Client: My target is the bacterial ribosomal silencing factor RsfS: MQLNKMQRLVIDALEDAKAQDIKVFDTTELTSLFDRVIIASGTSNRQTRAIARSVYDAVREQGLEVLSLEGEDTGEWVVLDLGDIVVHCMQPAIRQYYHLEAIWGEKPVKVKLLPQSQLVPPVNQGFDPMQPFNDE

My starting design is an 83-residue minibinder: SKDMIFVYLRWLREKAKEVIRKVKKEQGIPSNAETRAIDDARVDAAYNYIRGKVKQTDDPKEMMDLVIELPNLLDGVIAYALQ

Here is the predicted structure of the unmutated complex.
């Protein structure tokens, strides 16, 4: 399947499960490991697993292979490896703590999203890896 | 917790191994069990180096720097394997 078609399939599956804060990044100039990173959030462990499962099921329904699915048991951070696309389904606090966009986010990809998919869910306080260095 | 970091690092390790195999097949570079074992050992060495440092630190900034460093090391291992 072409990269753009797979990217749209993933986004549609995330939106169907009501994922929030969907971001897509072009990683082709940053690493040879994959071409796209897609990051999305659920508002609970259950929803985070559900958005990851929605992507898994949509990819499998197209007759395509999911190369790995990691972290589903906790629902805090689920990683799907689709080959050229890697999908991170993360609770907002976990997403803020690790800030994967600092690693992968130099080249955002503009994609059409439903308004609900653009909402940024609230982040529980307590973890900010920048806080020990910035609050002195 | 650090448990999620180690899940991510292990996934990066296996991803790099799969990328090497995929690119060698696409480029027609000969590969057998011995050369795959050598490629895997180089990936494992990069992974073990980063994993060891992550185990030894509770500093969030150092931990995030290490999370970022592993993909860079793995890109170097991949480039070397394809020479």
């Amino acid at each position: 399947m072409q990269l753009n078609k797979m990217q749209r399939l993933v986004i549609d599956a995330l939106e169907d499960a009501k994922a929030q804060d969907i971001k897509v990044f072009d990683t082709t100039e940053l690493t040879s490991l994959f071409d796209r990173v897609i990051i999305a959030s659920g508002t609970s462990n259950r929803q985070t697993r559900a958005i990851a499962r929605s992507v898994y099921d949509a990819v499998r329904e197209q007759g395509l292979e999911v190369l790995s699915l990691e972290g589903e048991d906790t629902g805090e951070w689920v990683v799907l490896d689709l080959g050229d696309i890697v999908v991170h389904c993360m609770q907002p606090a976990i997403r803020q703590y690790y800030h994967l966009e600092a690693i992968w986010g130099e080249k955002p990809v503009k994609v059409k999203l439903l308004p609900q998919s653009q909402l940024v869910p609230p982040v529980n306080q307590g973890f900010d890896p920048m806080q020990p260095f910035n609050d002195e | 917790s650090k448990d999620m970091i180690f899940v991510y690092l292990r996934w990066l390790r296996e991803k790099a191994k799969e990328v090497i195999r995929k690119v060698k097949k696409e480029q027609g570079i000969p590969s057998n069990a011995e050369t795959r074992a050598i490629d895997d050992a180089r990936v494992d060495a990069a992974y073990n180096y980063i994993r060891g440092k992550v185990k030894q630190t509770d500093d969030p900034k150092e931990m995030m720097d290490l999370v970022i460093e592993l993909p860079n090391l793995l890109d170097g291992v991949i480039a070397y394997a394809l020479q």

Where do they meet?

Consultant: The binder's first and third helices cover a hydrophobic stretch of RsfS that includes Leu33, Phe34, Trp77, Val79, Tyr98, Ile103 and Trp104. Nearby are polar target residues such as Thr31, Ser32, Glu70 and Asp81. Every structure and effect on binding here is a computed prediction rather than a laboratory measurement.

Client: The binder's Trp11, in the first helix, lies against the target's Phe34, Val79, Asp81 and Val86 and hydrogen-bonds to Ser68. Would the W11I mutant be a stronger or a weaker candidate?

Consultant: Much stronger, the prediction suggests, so it becomes the working design. Ile11 keeps the target's Val79 and Asp81, and the binder shifts. Its Leu12 reaches the target's Leu33 and Phe34, and its Lys15 also meets Phe34, while its Tyr8 and Lys22 give up contacts. The smaller side chain may let the helix settle against that hydrophobic loop.

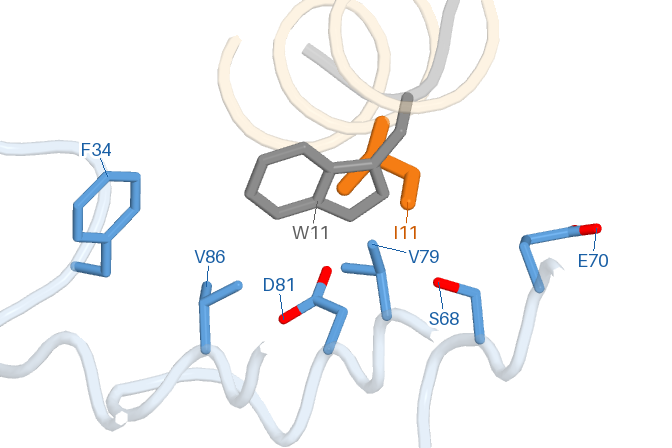
W11I among target residues Phe34, Ser68, Val79 and Asp81, with the old side chain gray, the new one orange and the target's residues blue. Throughout, dashed lines are the polar contacts of just the one model drawn; only those that persist from model to model count as bonds in the text.

Client: On the same helix, the binder's Val7 touches the target's Glu70. Does V7M do anything to binding at all?

Consultant: Yes, it weakens predicted binding, so Val7 stays. Methionine extends to the target's Trp77 and Val79, but the binder moves, parting its Met4 from target Gly71 and its Ile11 from target Asp81. In this setting, the extra length may disturb its neighbors.

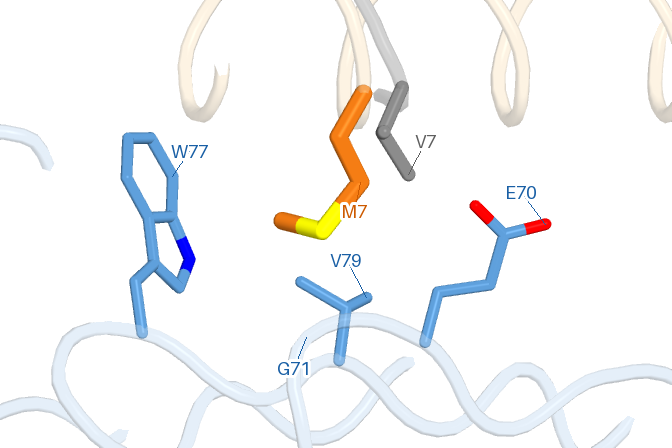
V7M beside target residues Glu70, Gly71, Trp77 and Val79.

Client: Binder Met4 touches the target's Gly71, Trp77 and Val79, and binder Ile11 touches Val79 and Asp81. Pro71, in the binder's third helix, meets target Leu33. What happens with M4L+I11W+P71I?

Consultant: Predicted binding improves greatly, and this becomes the working design. The binder shifts, setting its Leu4 against the target's Glu76, Trp77 and Ile94. Its restored Trp11 regains the original partners and adds target Glu70, while its Ile71 spans target Leu33 and Trp104. Replacing proline may steady the helix, and leucine may fit better, but no single edit can take the credit.

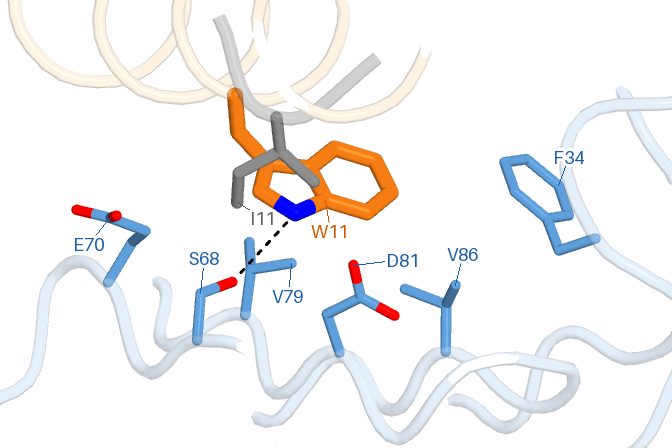
I11W among target residues Phe34, Ser68, Glu70, Val79, Asp81 and Val86.

Client: The binder's Tyr8 rests on the target's Trp77, His88 and Leu100. Is Y8Q better, worse or the same as the working design?

Consultant: About the same in the prediction, so Tyr8 stays. Of those target residues, glutamine keeps only Trp77, which suggests the ring's other contacts add little here.

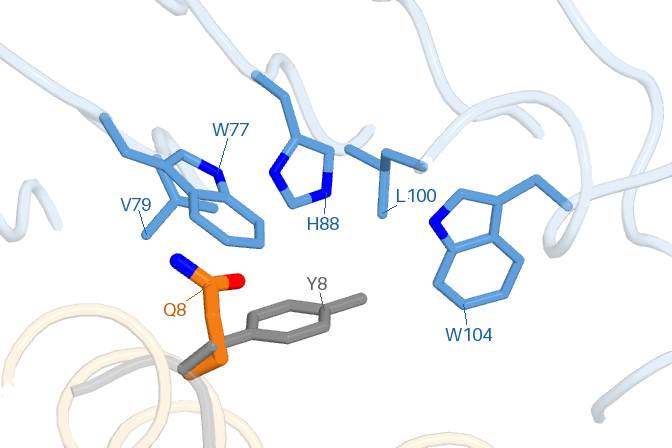
Y8Q near target residues Trp77, His88 and Leu100.

Client: Farther along the first helix, the binder's Lys22 forms a salt bridge with target Asp84. Say whether K22H hurts or helps.

Consultant: Neither, as modelled, and the edit is dropped. Histidine finds no lasting partner on the target. The salt bridge may be worth little, as is common when water competes for the charges.

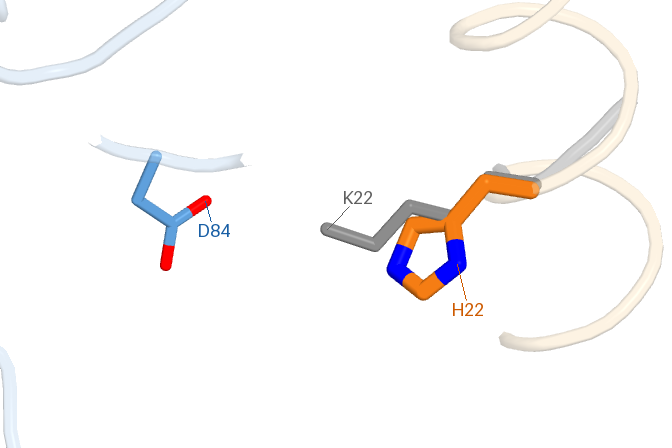
K22H near target residue Asp84.

Client: The binder's Leu4 sits against the target's Glu76, Trp77 and Ile94. In the model, does L4H tighten or loosen the complex?

Consultant: Neither; modelled binding is about level, and Leu4 stays. Histidine keeps those neighbors and adds a hydrogen bond to target Glu76. That bond may only repay the cost of taking a polar ring out of water.

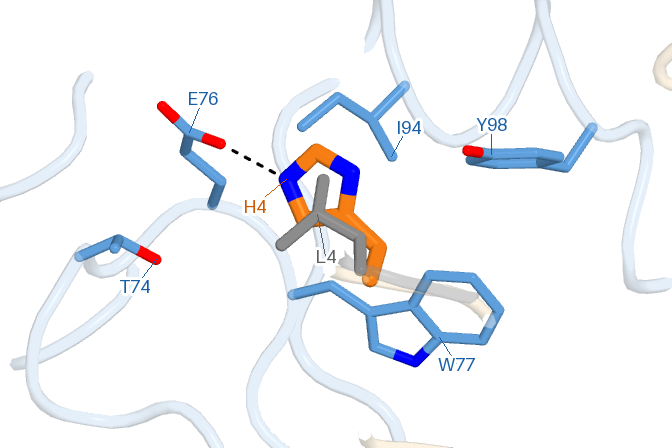
L4H beside target residues Glu76, Trp77 and Ile94.

Client: In the third helix, the binder's Asp75 nestles against target Thr31 and hydrogen-bonds to it, and to both the side chain and backbone of target Ser32. Would D75S be a stronger or a weaker candidate?

Consultant: Far weaker, by prediction, so Asp75 stays. Serine still bonds to target Thr31 but loses Ser32. A short hydroxyl probably cannot span this loop as a carboxylate does.

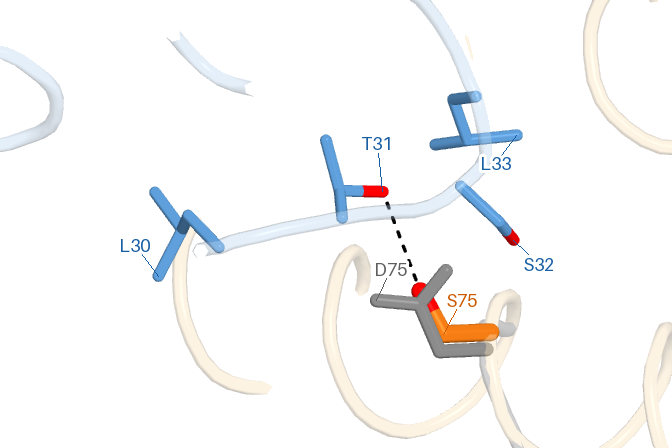
D75S at the target loop from Leu30 to Leu33.

Client: Also in the third helix, the binder's Met64 leans on the target's Tyr98 and Leu100. Does M64Q do anything to binding?

Consultant: Not really; it is predicted to be neutral and is not kept. Glutamine hydrogen-bonds to the target's backbone at Tyr98 and His99, while binder Val67 picks up target Leu100. These gains may offset the lost methionine packing.

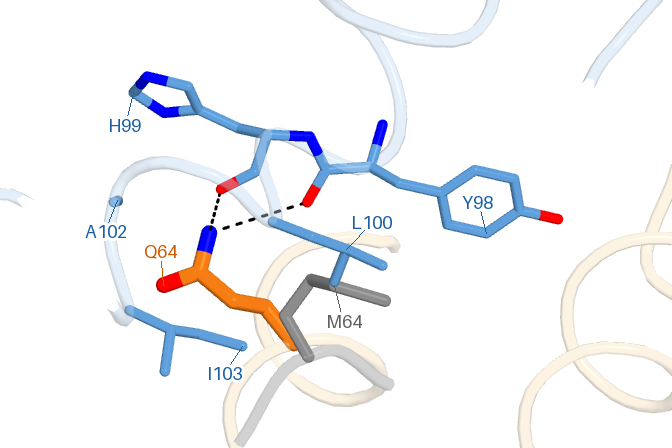
M64Q near target residues Tyr98, His99 and Leu100.

Client: What happens when that same methionine, on target Tyr98 and Leu100, gets the edit M64I?

Consultant: Binding is expected to stay level, so Met64 remains. Isoleucine keeps target Tyr98 and trades Leu100 for Ile103. The position seems to accept quite different ways of meeting the target.

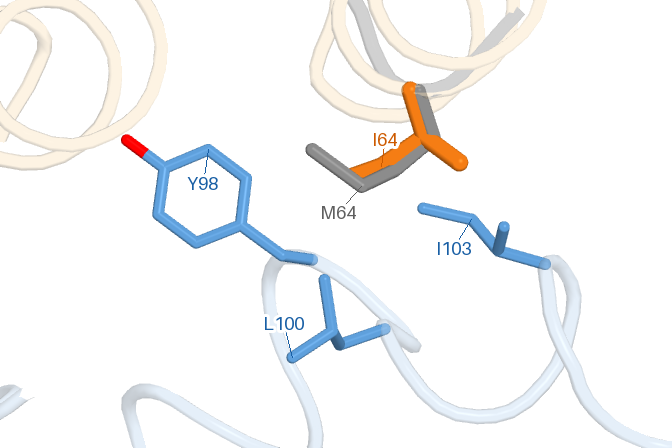
M64I beside target residues Tyr98, Leu100 and Ile103.

Client: Ser1, in the loop at the binder's tip, hydrogen-bonds through its backbone to target Tyr98. Is S1F better, worse or the same?

Consultant: Worse in the prediction, so Ser1 stays. Phenylalanine keeps the backbone bond and reaches the target's Ile94 and Tyr97, but binder Leu4 comes off target Trp77. The bulky ring may displace packing more useful than its own.

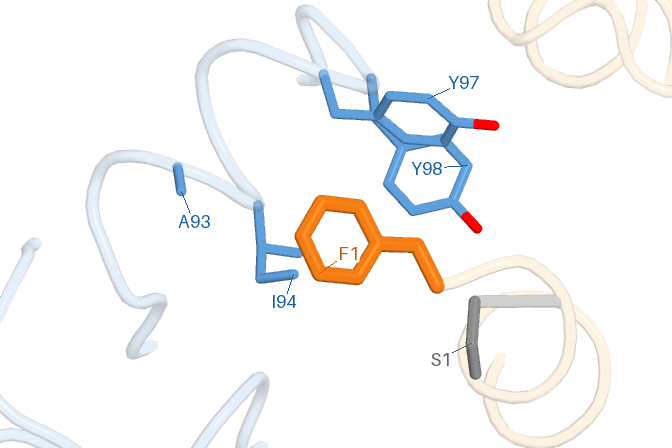
S1F near target residues Ile94, Tyr97 and Tyr98.

Client: The binder's Ile5, early in the first helix, touches the target's Trp77 and Tyr98. Say whether I5D hurts or helps.

Consultant: It hurts predicted binding badly and is dropped. Aspartate stays against target Tyr98 and hydrogen-bonds to it, but loses Trp77, while binder Leu4 loses target Glu76 and Ile94. Placing a charge among aromatic rings probably costs more than the bond returns.

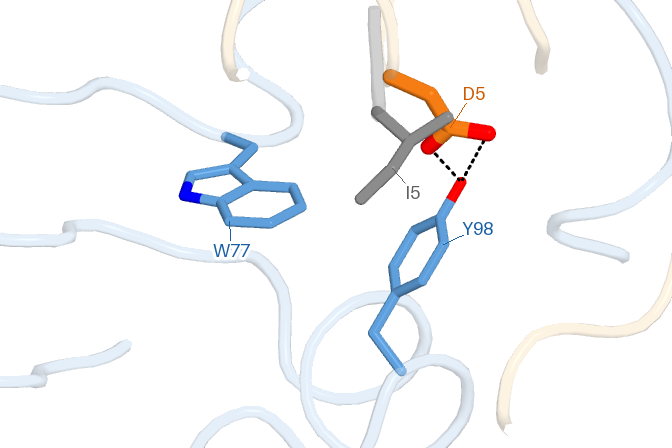
I5D beside target residues Trp77 and Tyr98.

Client: In the current working design, the binder's Val7 only grazes target Glu70. Does V7M tighten or loosen this complex?

Consultant: It tightens the modelled complex and joins the working design. Met7 lies across the target's Glu70, Trp77 and Val79, as in the earlier mutant that fares worse, but here the binder holds its position and loses no contacts. The different residues at binder positions 4, 11 and 71 presumably give a pose with room for methionine.

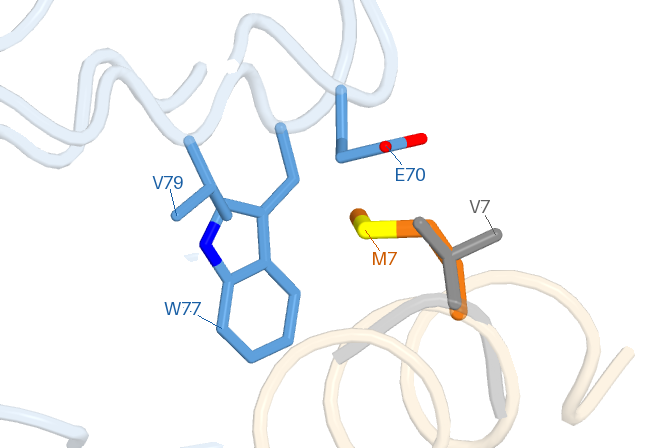
V7M beside target residues Glu70, Trp77 and Val79.

Client: Binder Leu4 contacts the target's Glu76, Trp77 and Ile94, and binder Leu12 just brushes target Leu33. Pro60, in the binder's third helix, meets target Tyr97 and Tyr98. Would L4F+L12A+P60I be a stronger or a weaker candidate?

Consultant: Much weaker, as computed, so none of these is kept. Phe4 trades target Ile94 for Tyr98, Ala12 has no stable contact, and Ile60 keeps proline's partners. The binder's Tyr8 gains contacts, but its Ile5 loses target Trp77, its Met7 loses target Val79, and its Trp11 loses the bond to target Ser68. The first helix may be seated less well, though the blame cannot be assigned to one edit.

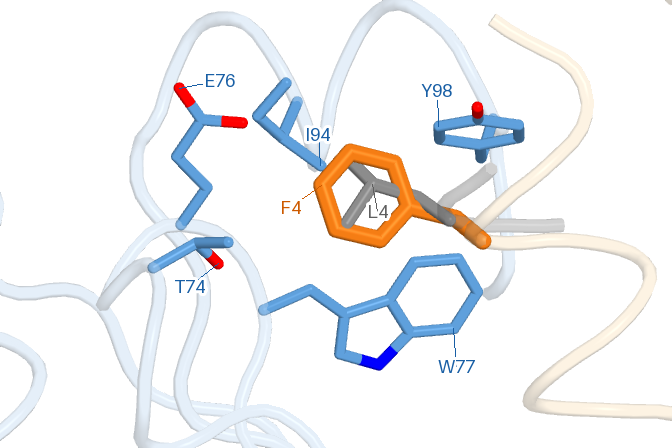
L4F among target residues Glu76, Trp77, Ile94 and Tyr98.

Client: The binder's Ala16, in the first helix, hardly reaches target Leu33. Does A16I do anything to binding?

Consultant: Yes, it is predicted to weaken it, so Ala16 stays. Isoleucine does reach target Leu33, but the binder's Lys15, Val19 and Ile71 all lose their hold on that residue. It seems to crowd a spot that is already well covered.

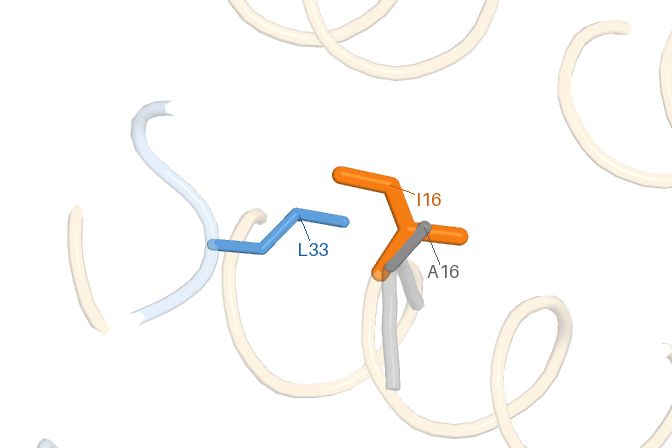
A16I beside target residue Leu33.

Client: Back to the binder's Asp75, with its hydrogen bonds to target Thr31 and Ser32. What happens with D75A?

Consultant: Predicted binding deteriorates, and Asp75 stays. Alanine makes no lasting contact, binder Val67 loses target Ile103, and binder Ile71 loses target Leu33. As with serine, the likely cause is the missing carboxylate, though the contacts do not explain why serine's drop, from an earlier working design, is larger.

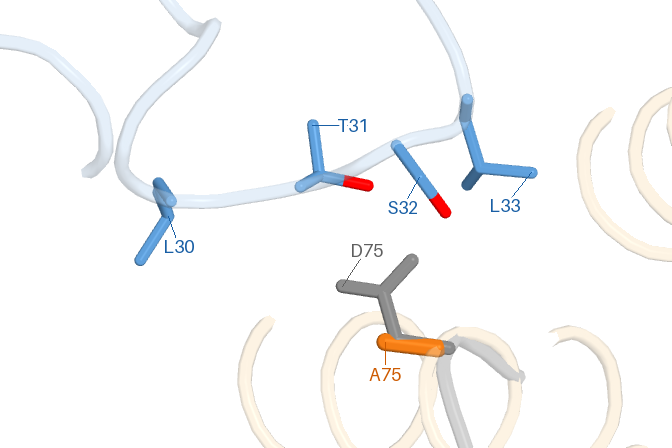
D75A near target residues Thr31, Ser32 and Leu33.

Client: The binder's Trp11 covers the target's Phe34, Glu70, Val79, Asp81 and Val86 and bonds to Ser68. Is W11Y better, worse or the same?

Consultant: About the same in the model, so Trp11 stays. Tyrosine keeps the target's Val79, Asp81 and Val86 and hydrogen-bonds to Asp81 instead of Ser68. Another aromatic ring with a hydrogen-bond donor can apparently do a similar job.

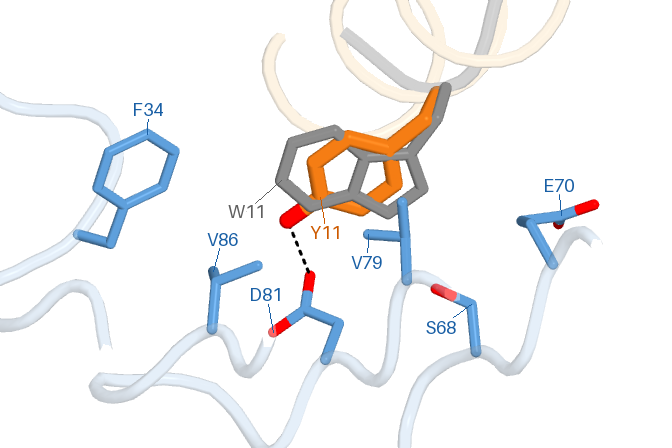
W11Y among target residues Ser68, Val79, Asp81 and Val86.

Client: Binder Ile5 rests on target Trp77 and Tyr98, binder Lys22 now only skims target Asp84, and binder Asp75 holds target Thr31 and Ser32. Say whether I5Y+K22Y+D75Y hurts or helps.

Consultant: It hurts predicted binding severely and is not kept. The binder's placement is too uncertain for new contacts to be described. Losing Asp75 is a plausible contributor, given the other mutants there, but these edits cannot be separated.

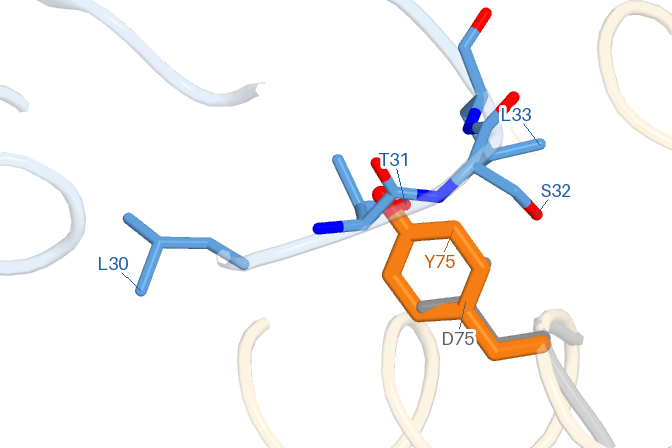
D75Y, with the mutant laid onto the working design's pose, near target residues Leu30 to Leu33.

Client: Which design comes out best overall?

Consultant: The one carrying M4L+V7M+P71I, which is predicted to bind far better than the start and has a confidently modelled interface: SKDLIFMYLRWLREKAKEVIRKVKKEQGIPSNAETRAIDDARVDAAYNYIRGKVKQTDDPKEMMDLVIELINLLDGVIAYALQ

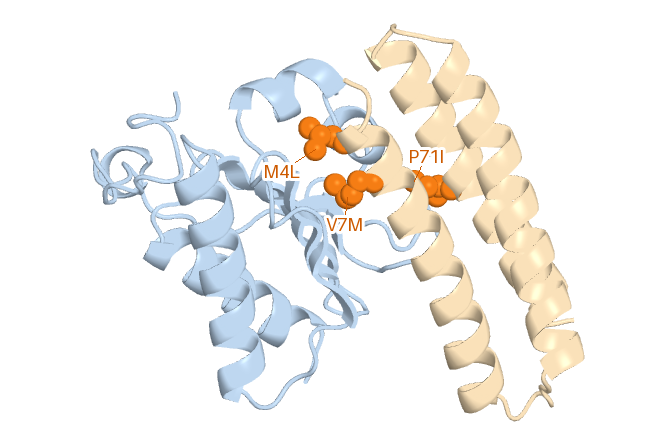
The whole final complex, with the target pale blue, the binder pale orange and the side chains that differ from the start as orange spheres.

Client: So what does this target want from a binder?

Consultant: The predictions favor hydrophobic side chains around the target's Trp77, Val79 and Tyr98: the binder's Leu4, Ile5 and, where the pose accommodates it, Met7. Histidine serves about equally at position 4. At binder position 11, tryptophan and tyrosine both suit the final design, although isoleucine is much preferred to tryptophan in the starting one. On the third helix, the favored design has Ile71 spanning target Leu33 and Trp104, and Asp75 bonding to target Thr31 and Ser32. Binder positions 8, 22 and 64 tolerate the single edits made there.

The predictions argue against replacing the binder's Asp75, putting a negative charge at position 5, or adding bulk at positions 1 and 16, where new contacts come at the expense of existing ones.